# Side-chain replacements in a nanobody directed at a RelE/ParE family toxin

The target is a type II toxin-antitoxin system RelE/ParE family toxin from Flavobacterium sp., or possibly one domain of it. The binder is a 118-residue nanobody, numbered sequentially rather than by an antibody scheme.

Target sequence: MYSIHWSKLAEITFSEEMDFIFEKWNQKEVDKFGLLVQNCLQSISENPKIGKNESENQVYSFVISKQTTIYFKISEIELRIDLILFWNNKKNPILLDKYLNY

Starting nanobody: QVQLVESGGGLVQPGGSLRLSCVASGFTLSTSVINWFRQAPGKEREFVAGVVVLLGYTYYADSVKGRFTVSRDDAKNTVYLQMNSLKPEDTGVYYCKRFDLDTDRDLWGQGTQVTVSS

Computed backbone of the complex, before any changes:
């Protein structure tokens, strides 16, 4: 089982997604999304190869919902998953490119 | 068998503070989403605050933001609601609630009375 490490960017973008859901919808949708993320992270920690390999940069993605995709890296030697960010699928993809390429 | 039990309510003056506890038995809070609701006499239950316990994400109704804080103690299987700067409009019965995604059902505690007297 892989350990999960949260980058600062991942923490910020996760909170932004949750805040967006709470503001646009309601607490029940936040509850559902929070449990969905929890379940997805558990699945990734058990088998990170369920993620889609996005590039030679060892970046993987996993679609959580129609709105949100997780991007992460796998450290096979350390058995660690490094969360990069939670991406809102409706945002400008040029911005995503900048985060993933620095 | 499975239950939530609230405690810590009472009578307090405006501007005062209380800390409510929500203790779970029969299941593990650390994998749960817990909400706090309150109900004033003659009104519907209203959302106060919530936490996705494992992820540590907390969220609040606008009426309590900046005054109320949710925290947890995993060793005691307990979620807390710290209520500061209390107002008479915070008066009501406070309930904690667990949402079950698989069954779309809620588990409610019995409630604890909070009275803010002016």
């Amino acid at each position: 089982m892989y350990s999960i490490h949260w980058s600062k960017l991942a923490e910020i973008t996760f909170s932004e997604e949750m805040d967006f859901i709470f503001e646009k919808w309601n607490q029940k949708e936040v509850d559902k999304f929070g449990l969905l993320v929890q379940n997805c992270l558990q699945s990734i920690s058990e088998n990170p190869k369920i993620g889609k390999n996005e590039s030679e940069n060892q970046v993987y993605s996993f679609v959580i919902s129609k709105q949100t995709t997780i991007y992460f890296k796998i450290s096979e030697i350390e058995l660690r998953i490094d969360l990069i960010l939670f991406w809102n699928n409706k945002k400008n993809p040029i911005l995503l490119d900048k985060y993933l390429n620095y | 068998q499975v239950q939530l039990v609230e405690s810590g309510g009472g009578l307090v003056q405006p501007g005062g503070s209380l800390r409510l506890s929500c203790v779970a038995s029969g299941f593990t809070l650390s994998t749960s989403v817990i909400n706090w609701f309150r109900q004033a006499p003659g009104k519907e239950r209203e959302f106060v605050a919530g936490v996705v316990v494992l992820l540590g994400y907390t969220y609040y109704a606008d009426s309590v933001k900046g005054r109320f804080t949710v925290s947890r103690d995993d060793a005691k299987n307990t979620v807390y609601l710290q209520m500061n700067s209390l107002k008479p409009e915070d008066t009501g019965v406070y309930y904690c609630k667990r949402f079950d995604l698989d069954t779309d059902r809620d588990l409610w505690g019995q409630g604890t009375q909070v009275t803010v007297s002016s």

The site is largely helical, spanning target residues E11 to L41, with W6 contributed by a strand. It mixes nonpolar side chains such as F14, F22 and L35 with charged ones such as D19, K28 and D31.

Every structure and every effect on binding described here comes from computation, not experiment. Each round modifies the incumbent, the best design so far, which stays in place unless a variant outranks it.

## Round 1: Y to N at position 57, Y to P at position 59

With both CDR2 tyrosines replaced, the design ranks far lower and cannot be placed reliably. In the incumbent, Y57 lies against target F14, S15 and M18 and hydrogen-bonds to D19, while Y59 touches target V30 and hydrogen-bonds to D31. Neither asparagine nor proline offers comparable surface or reach.

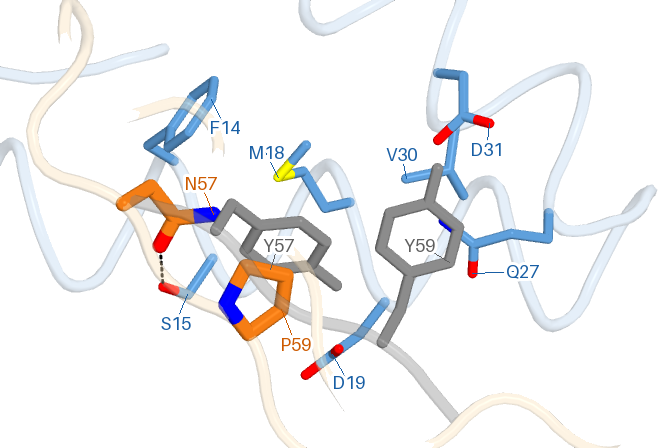
Y to N at position 57 and Y to P at position 59, with old side chains gray, new ones orange and target residues, including D19 and D31, blue. Throughout, dashed lines are the polar contacts of just the one model drawn; the text follows the consensus of the predictions, so the two can differ.

## Round 2: V to S at position 33, L to R at position 55

The modelled interface improves, and both replacements are kept. In CDR2, L55 touches target F14 and V37, whereas R55 lies along W6 and F14 and forms a salt bridge with E11. Arginine plausibly suits aromatic rings bordered by an acid. In CDR1, S33 keeps valine's contact with target D31 but loses L35, which binder V53 now reaches. The individual contributions are unresolved.

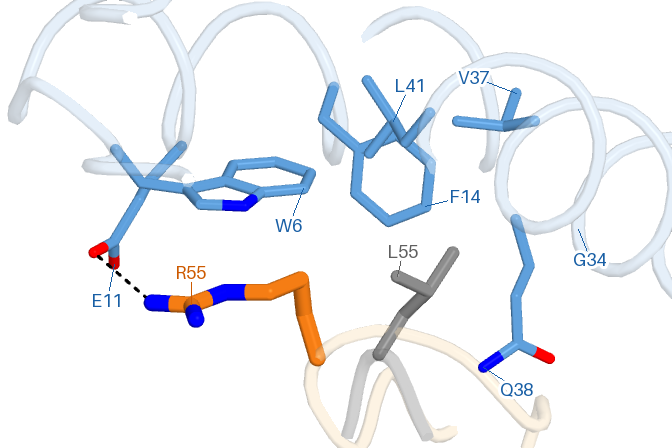
L to R at position 55, with target W6, E11 and F14.

## Round 3: Y to S at position 59, K to P at position 97

This pair ranks lower. S59 still touches target F22 and hydrogen-bonds to Q27, but loses tyrosine's contact with V30 and its bond to D31, probably for lack of reach. Binder K97 in CDR3 only grazes the target, though proline there could disturb the backbone.

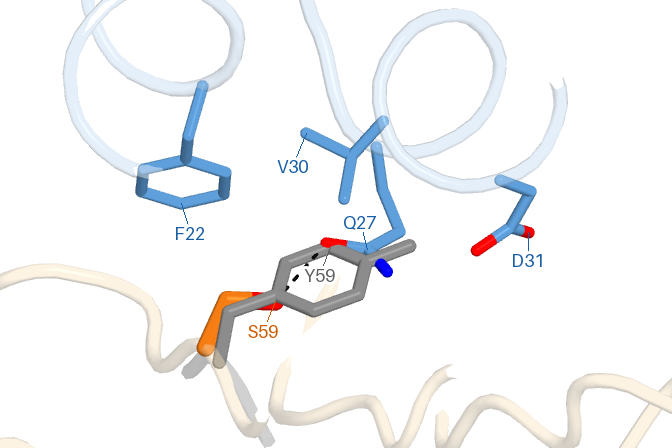
Y to S at position 59, with target F22, Q27, V30 and D31.

## Round 4: F to M at position 99, D to F at position 104

The modelled interface deteriorates sharply, leaving no dependable pose. These CDR3 replacements remove a ring resting on target K28, K32 and L35, and an acid paired with K32. Either loss could matter.

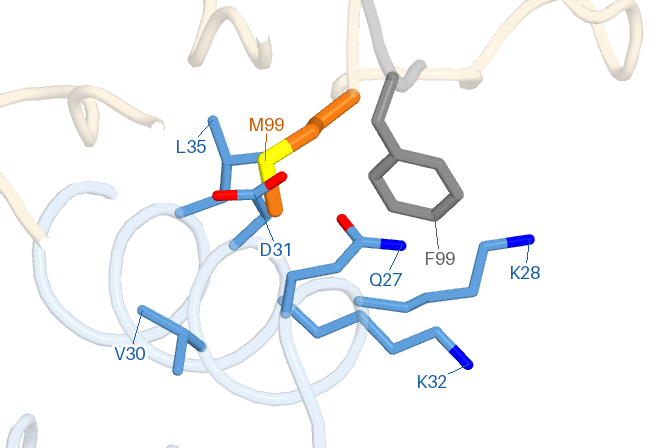
F to M at position 99, laid onto the earlier pose, with target K28, K32 and L35.

## Round 5: S to T at position 32, G to S at position 56

The variant ranks higher and becomes the incumbent. Neither position, in CDR1 and CDR2 respectively, touches the target steadily before or after, so contacts do not explain the gain. Binder D104 even loses its salt bridge to target K32, suggesting that this bridge is dispensable.

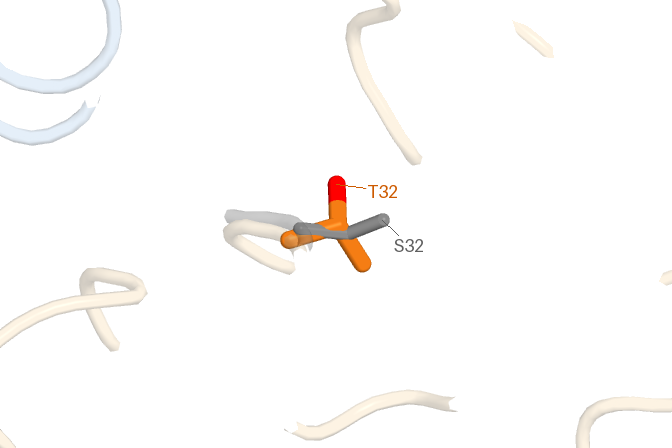
S to T at position 32, with no target residue close enough to draw.

## Round 6: L to I at position 54, Y to D at position 59

These CDR2 replacements rank far lower and yield no trustworthy pose. The incumbent's L54 nestles against target W6, F14 and V37, where isoleucine's earlier branching may fit poorly. Aspartate at 59 removes the ring and could repel target D31.

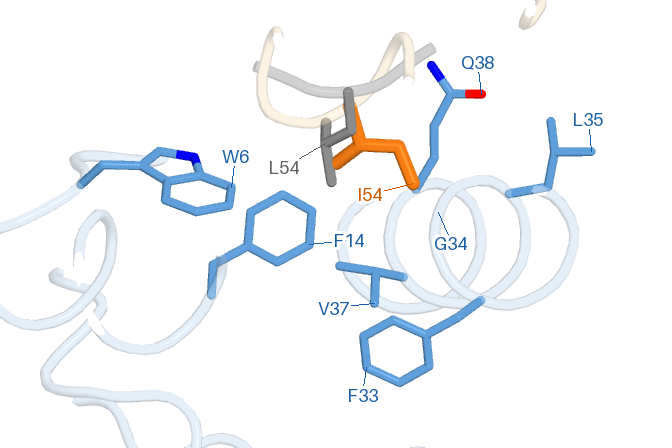
L to I at position 54, laid onto the earlier pose, with target W6, F14 and V37.

## Round 7: T to E at position 31, Y to L at position 59

The design ranks lower. Binder position 31, in CDR1, merely brushes target L35 and Q38 with either side chain. L59 keeps contact with target F22 and Q27 but loses V30 and the hydrogen bonds to D31 and the Q27 backbone, the likelier cause.

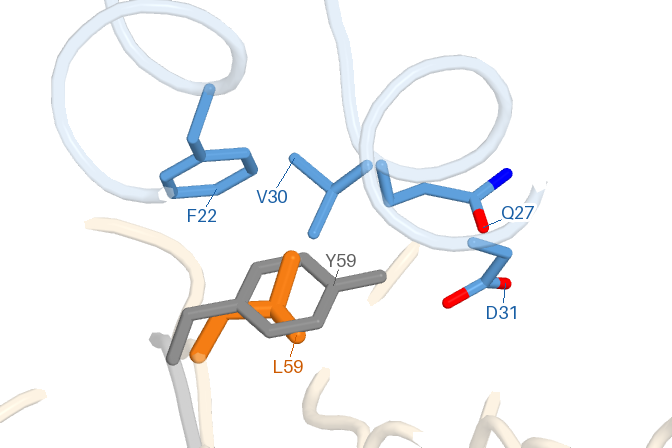
Y to L at position 59, with target F22, Q27, V30 and D31.

## Round 8: S to R at position 33, F to Q at position 99

A large deterioration of the modelled interface follows. R33 touches target D31, as serine does, without gaining a salt bridge. Q99 keeps target K28 but loses K32, perhaps because an amide covers the nonpolar stems of lysines less well than a ring.

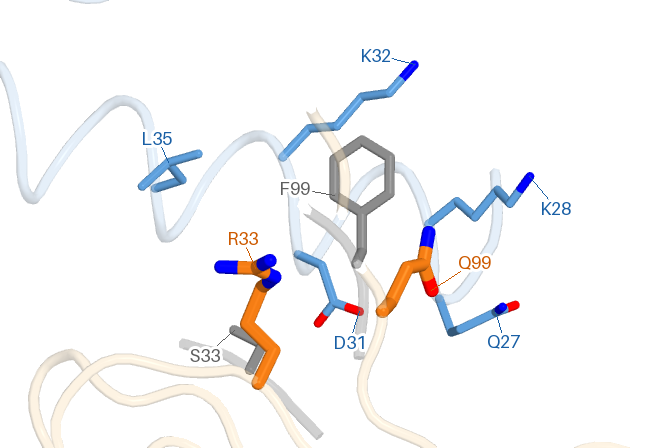
S to R at position 33 and F to Q at position 99, with target K28, D31 and K32.

## Round 9: Y to T at position 57, L to I at position 101

The variant ranks far lower, with its placement uncertain. Threonine is probably too short to reproduce Y57's contacts with target S15, M18 and V30 and its bonds to D19. The milder CDR3 replacement, where L101 meets target L35, may also contribute.

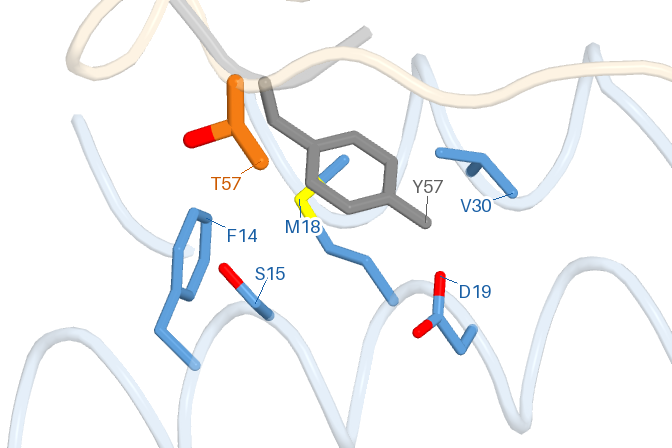
Y to T at position 57, with target S15, M18, D19 and V30.

## Round 10: V to F at position 53, F to Y at position 99

Here the modelled interface improves, and both replacements carry forward. Y99 retains phenylalanine's contacts with target K28 and K32 and adds L35. In CDR2, F53 gives up valine's contacts with target L35 and Q38, while binder V52 regains target G34. Broader coverage by tyrosine may help, but neither replacement is tested alone.

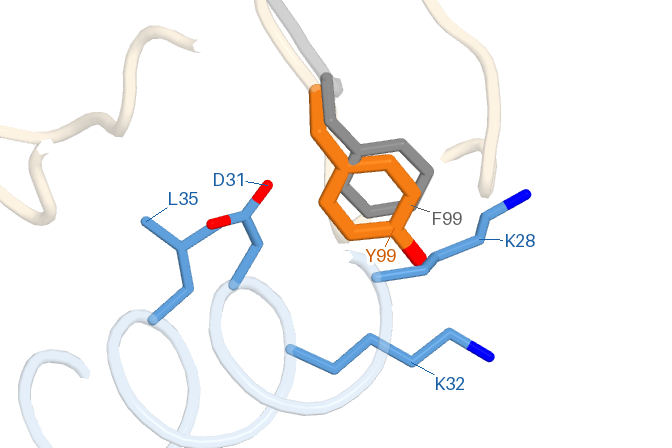
F to Y at position 99, with target K28, K32 and L35.

## Round 11: L to F at position 29, L to E at position 101

The ranking is essentially unchanged, so the incumbent stays. Binder position 29, in CDR1, remains out of steady contact. E101 keeps leucine's contact with target L35 but loses K32, forming no salt bridge despite their opposite charges.

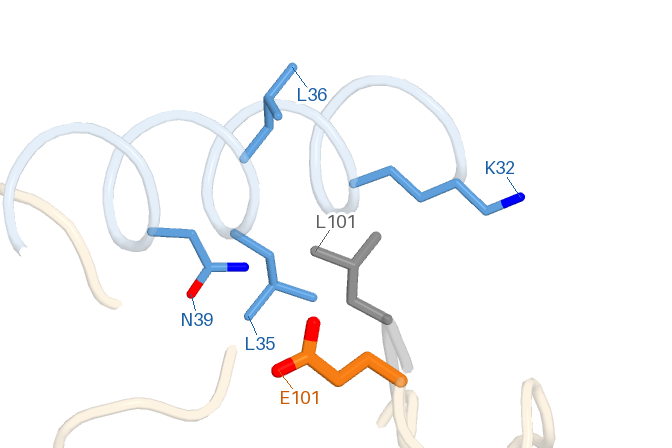
L to E at position 101, with target K32 and L35.

## Round 12: L to V at position 54, Y to W at position 59

This combination ranks far lower. The shorter V54 keeps target W6 and F14 and touches G34, but loses V37, Q38 and L41. W59 preserves tyrosine's packing without its hydrogen bonds. Both losses plausibly count.

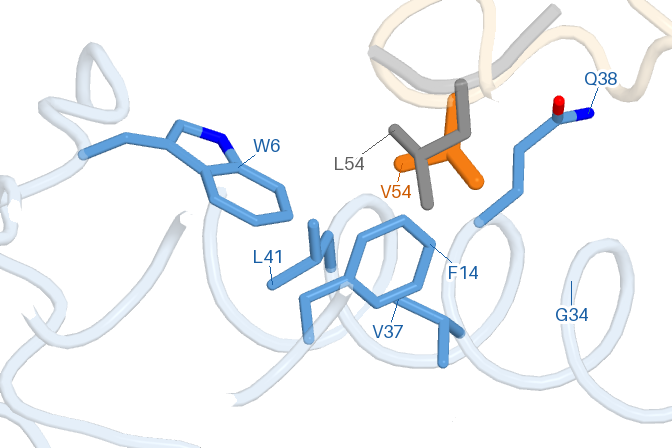
L to V at position 54, with target W6, F14, V37 and L41.

## Round 13: L to R at position 54, Y to F at position 99

The modelled interface deteriorates greatly. R54 makes no lasting contact with the mostly nonpolar patch that leucine occupies, and binder N35 loses its hydrogen bond to target D31. Since F99 keeps tyrosine's contacts and appears in earlier incumbents, arginine is the likelier cause.

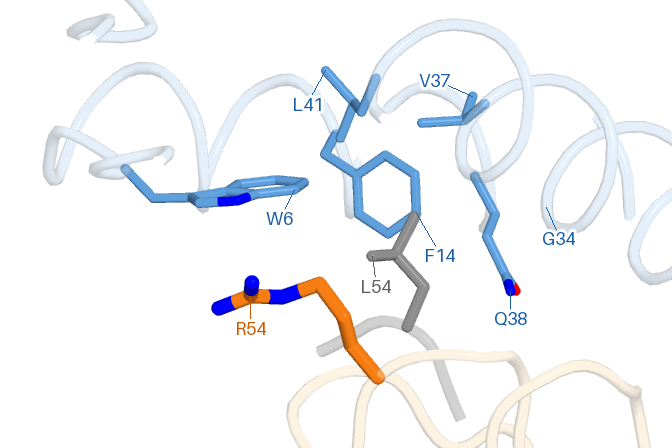
L to R at position 54, with target W6, F14, V37 and L41.

## Round 14: R to T at position 55, Y to G at position 59

The design falls far below the incumbent and has no reliable pose. Threonine cannot form R55's salt bridge to target E11, and glycine leaves nothing to cover target F22 and V30 or bond to D31.

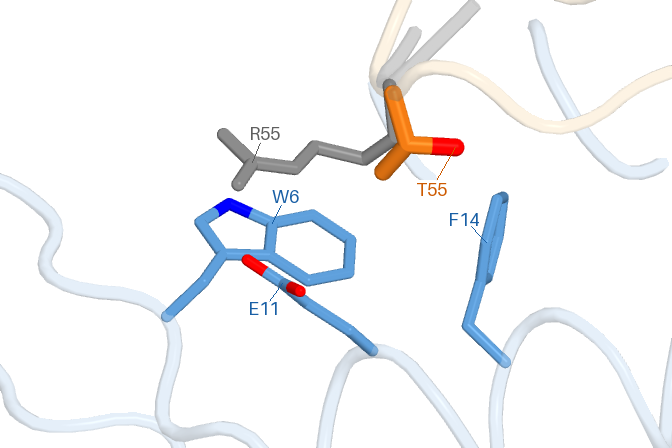
R to T at position 55, with target W6, E11 and F14.

## Round 15: N to Y at position 35, Y to V at position 57

This variant ranks far lower, and no convincing complex emerges. Binder N35, in CDR1, hydrogen-bonds to target D31 in a space that tyrosine may crowd. Valine at 57 lacks both the ring and a hydroxyl for target D19.

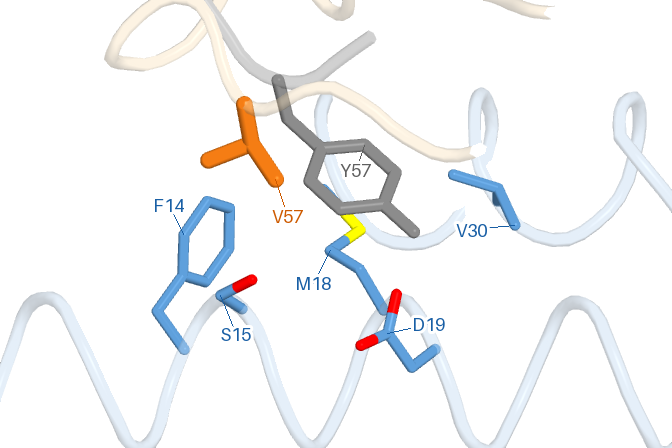
Y to V at position 57, with target S15, M18 and D19.

## Round 16: T to R at position 32, Y to L at position 99

The modelled interface deteriorates markedly. R32 loses threonine's fleeting contact with target L35 and Q38. L99 touches target D31 instead of K28, K32 and L35, consistent with a preference for a ring at that position.

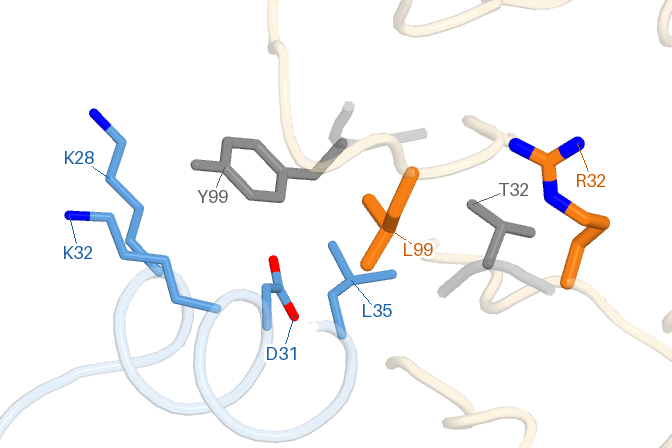
T to R at position 32 and Y to L at position 99, with target K28, D31, K32 and L35.

## Round 17: L to T at position 54, D to W at position 104

The pair ranks far lower, with an unresolved pose. Small, polar threonine seems ill suited to the patch around target W6 and F14. Binder D104 only skims target K28 and K32, though tryptophan's bulk could also be disruptive.

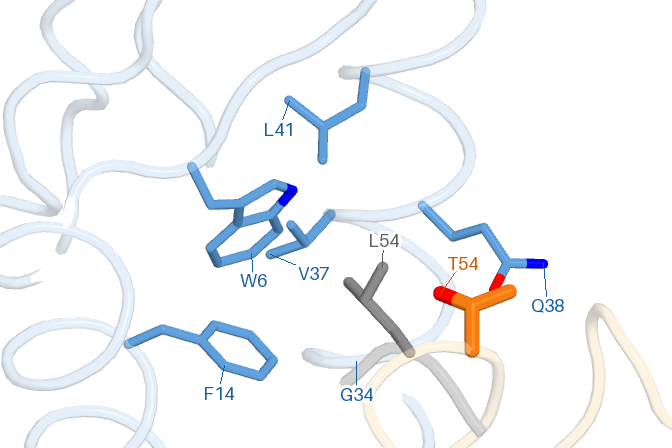
L to T at position 54, laid onto the earlier pose, with target W6, F14 and V37.

## Round 18: T to M at position 32, Y to L at position 59

The variant ranks lower. M32 has no steady contact. L59 reaches target F22, Q27 and V30, as tyrosine does, but cannot supply its hydrogen bonds, which suggests that packing alone is insufficient there.

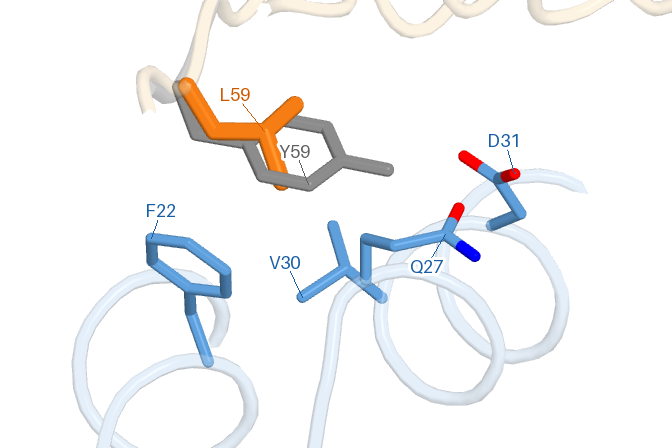
Y to L at position 59, with target F22, Q27, V30 and D31.

## Round 19: S to T at position 30, R to F at position 55

The modelled interface deteriorates. Binder position 30, in CDR1, grazes target Q38 either way. F55 spreads across target W6, F14, G34, V37, Q38 and L41, but the E11 salt bridge disappears and binder L54 loses W6, F14 and V37. The ring apparently competes with its neighbour for the same patch.

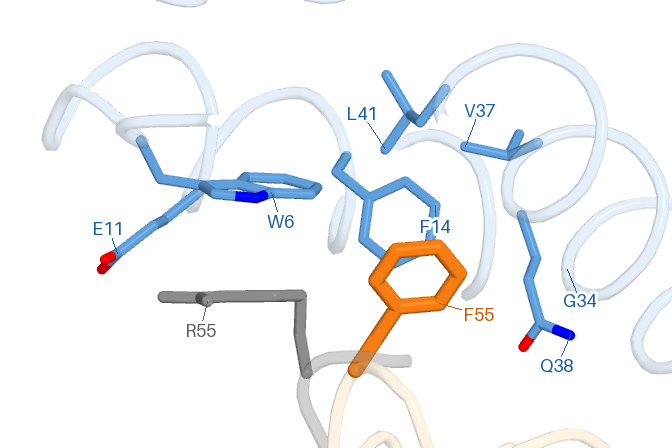
R to F at position 55, with target W6, E11, F14 and V37.

## What the target asks of a binder

The best design emerges from round 10 and carries T32, S33, F53, R55, S56 and Y99. It ranks far higher than the start, with a moderately confident predicted interface.

Final nanobody: QVQLVESGGGLVQPGGSLRLSCVASGFTLSTTSINWFRQAPGKEREFVAGVVFLRSYTYYADSVKGRFTVSRDDAKNTVYLQMNSLKPEDTGVYYCKRYDLDTDRDLWGQGTQVTVSS

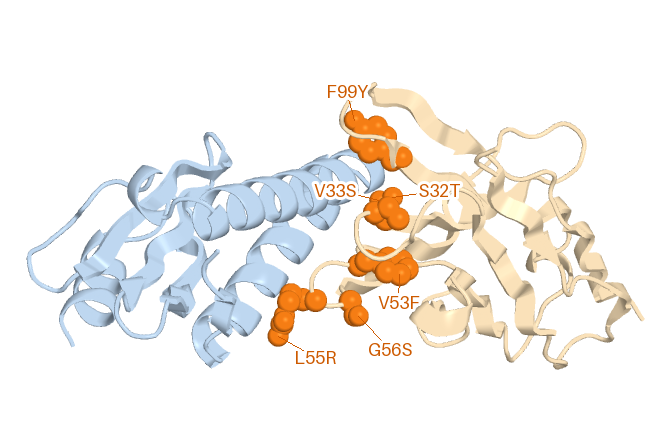
The final complex, with the target pale blue, the binder pale orange and side chains that differ from the start as orange spheres.

Because replacements come in pairs, the preferences of individual positions are inferences. The predictions favor an interface centred on CDR2: leucine at 54 for the nonpolar patch of target W6, F14, V37 and L41, and arginine at 55 to reach E11. They favor tyrosines at 57 and 59, whose rings cover target M18, F22 and V30 while hydrogen bonds engage D19 and D31. In CDR3, they favor an aromatic residue at 99, tyrosine in the best design, across target K28, K32 and L35. Binder N35 supports this arrangement by bonding to target D31, and framework F37 and F47 meet target Q27.

The predictions disfavor shorter, beta-branched or charged residues at 54, a competing ring at 55, loss of either CDR2 tyrosine, and nonaromatic residues at 99. Positions 29 and 101 appear more tolerant.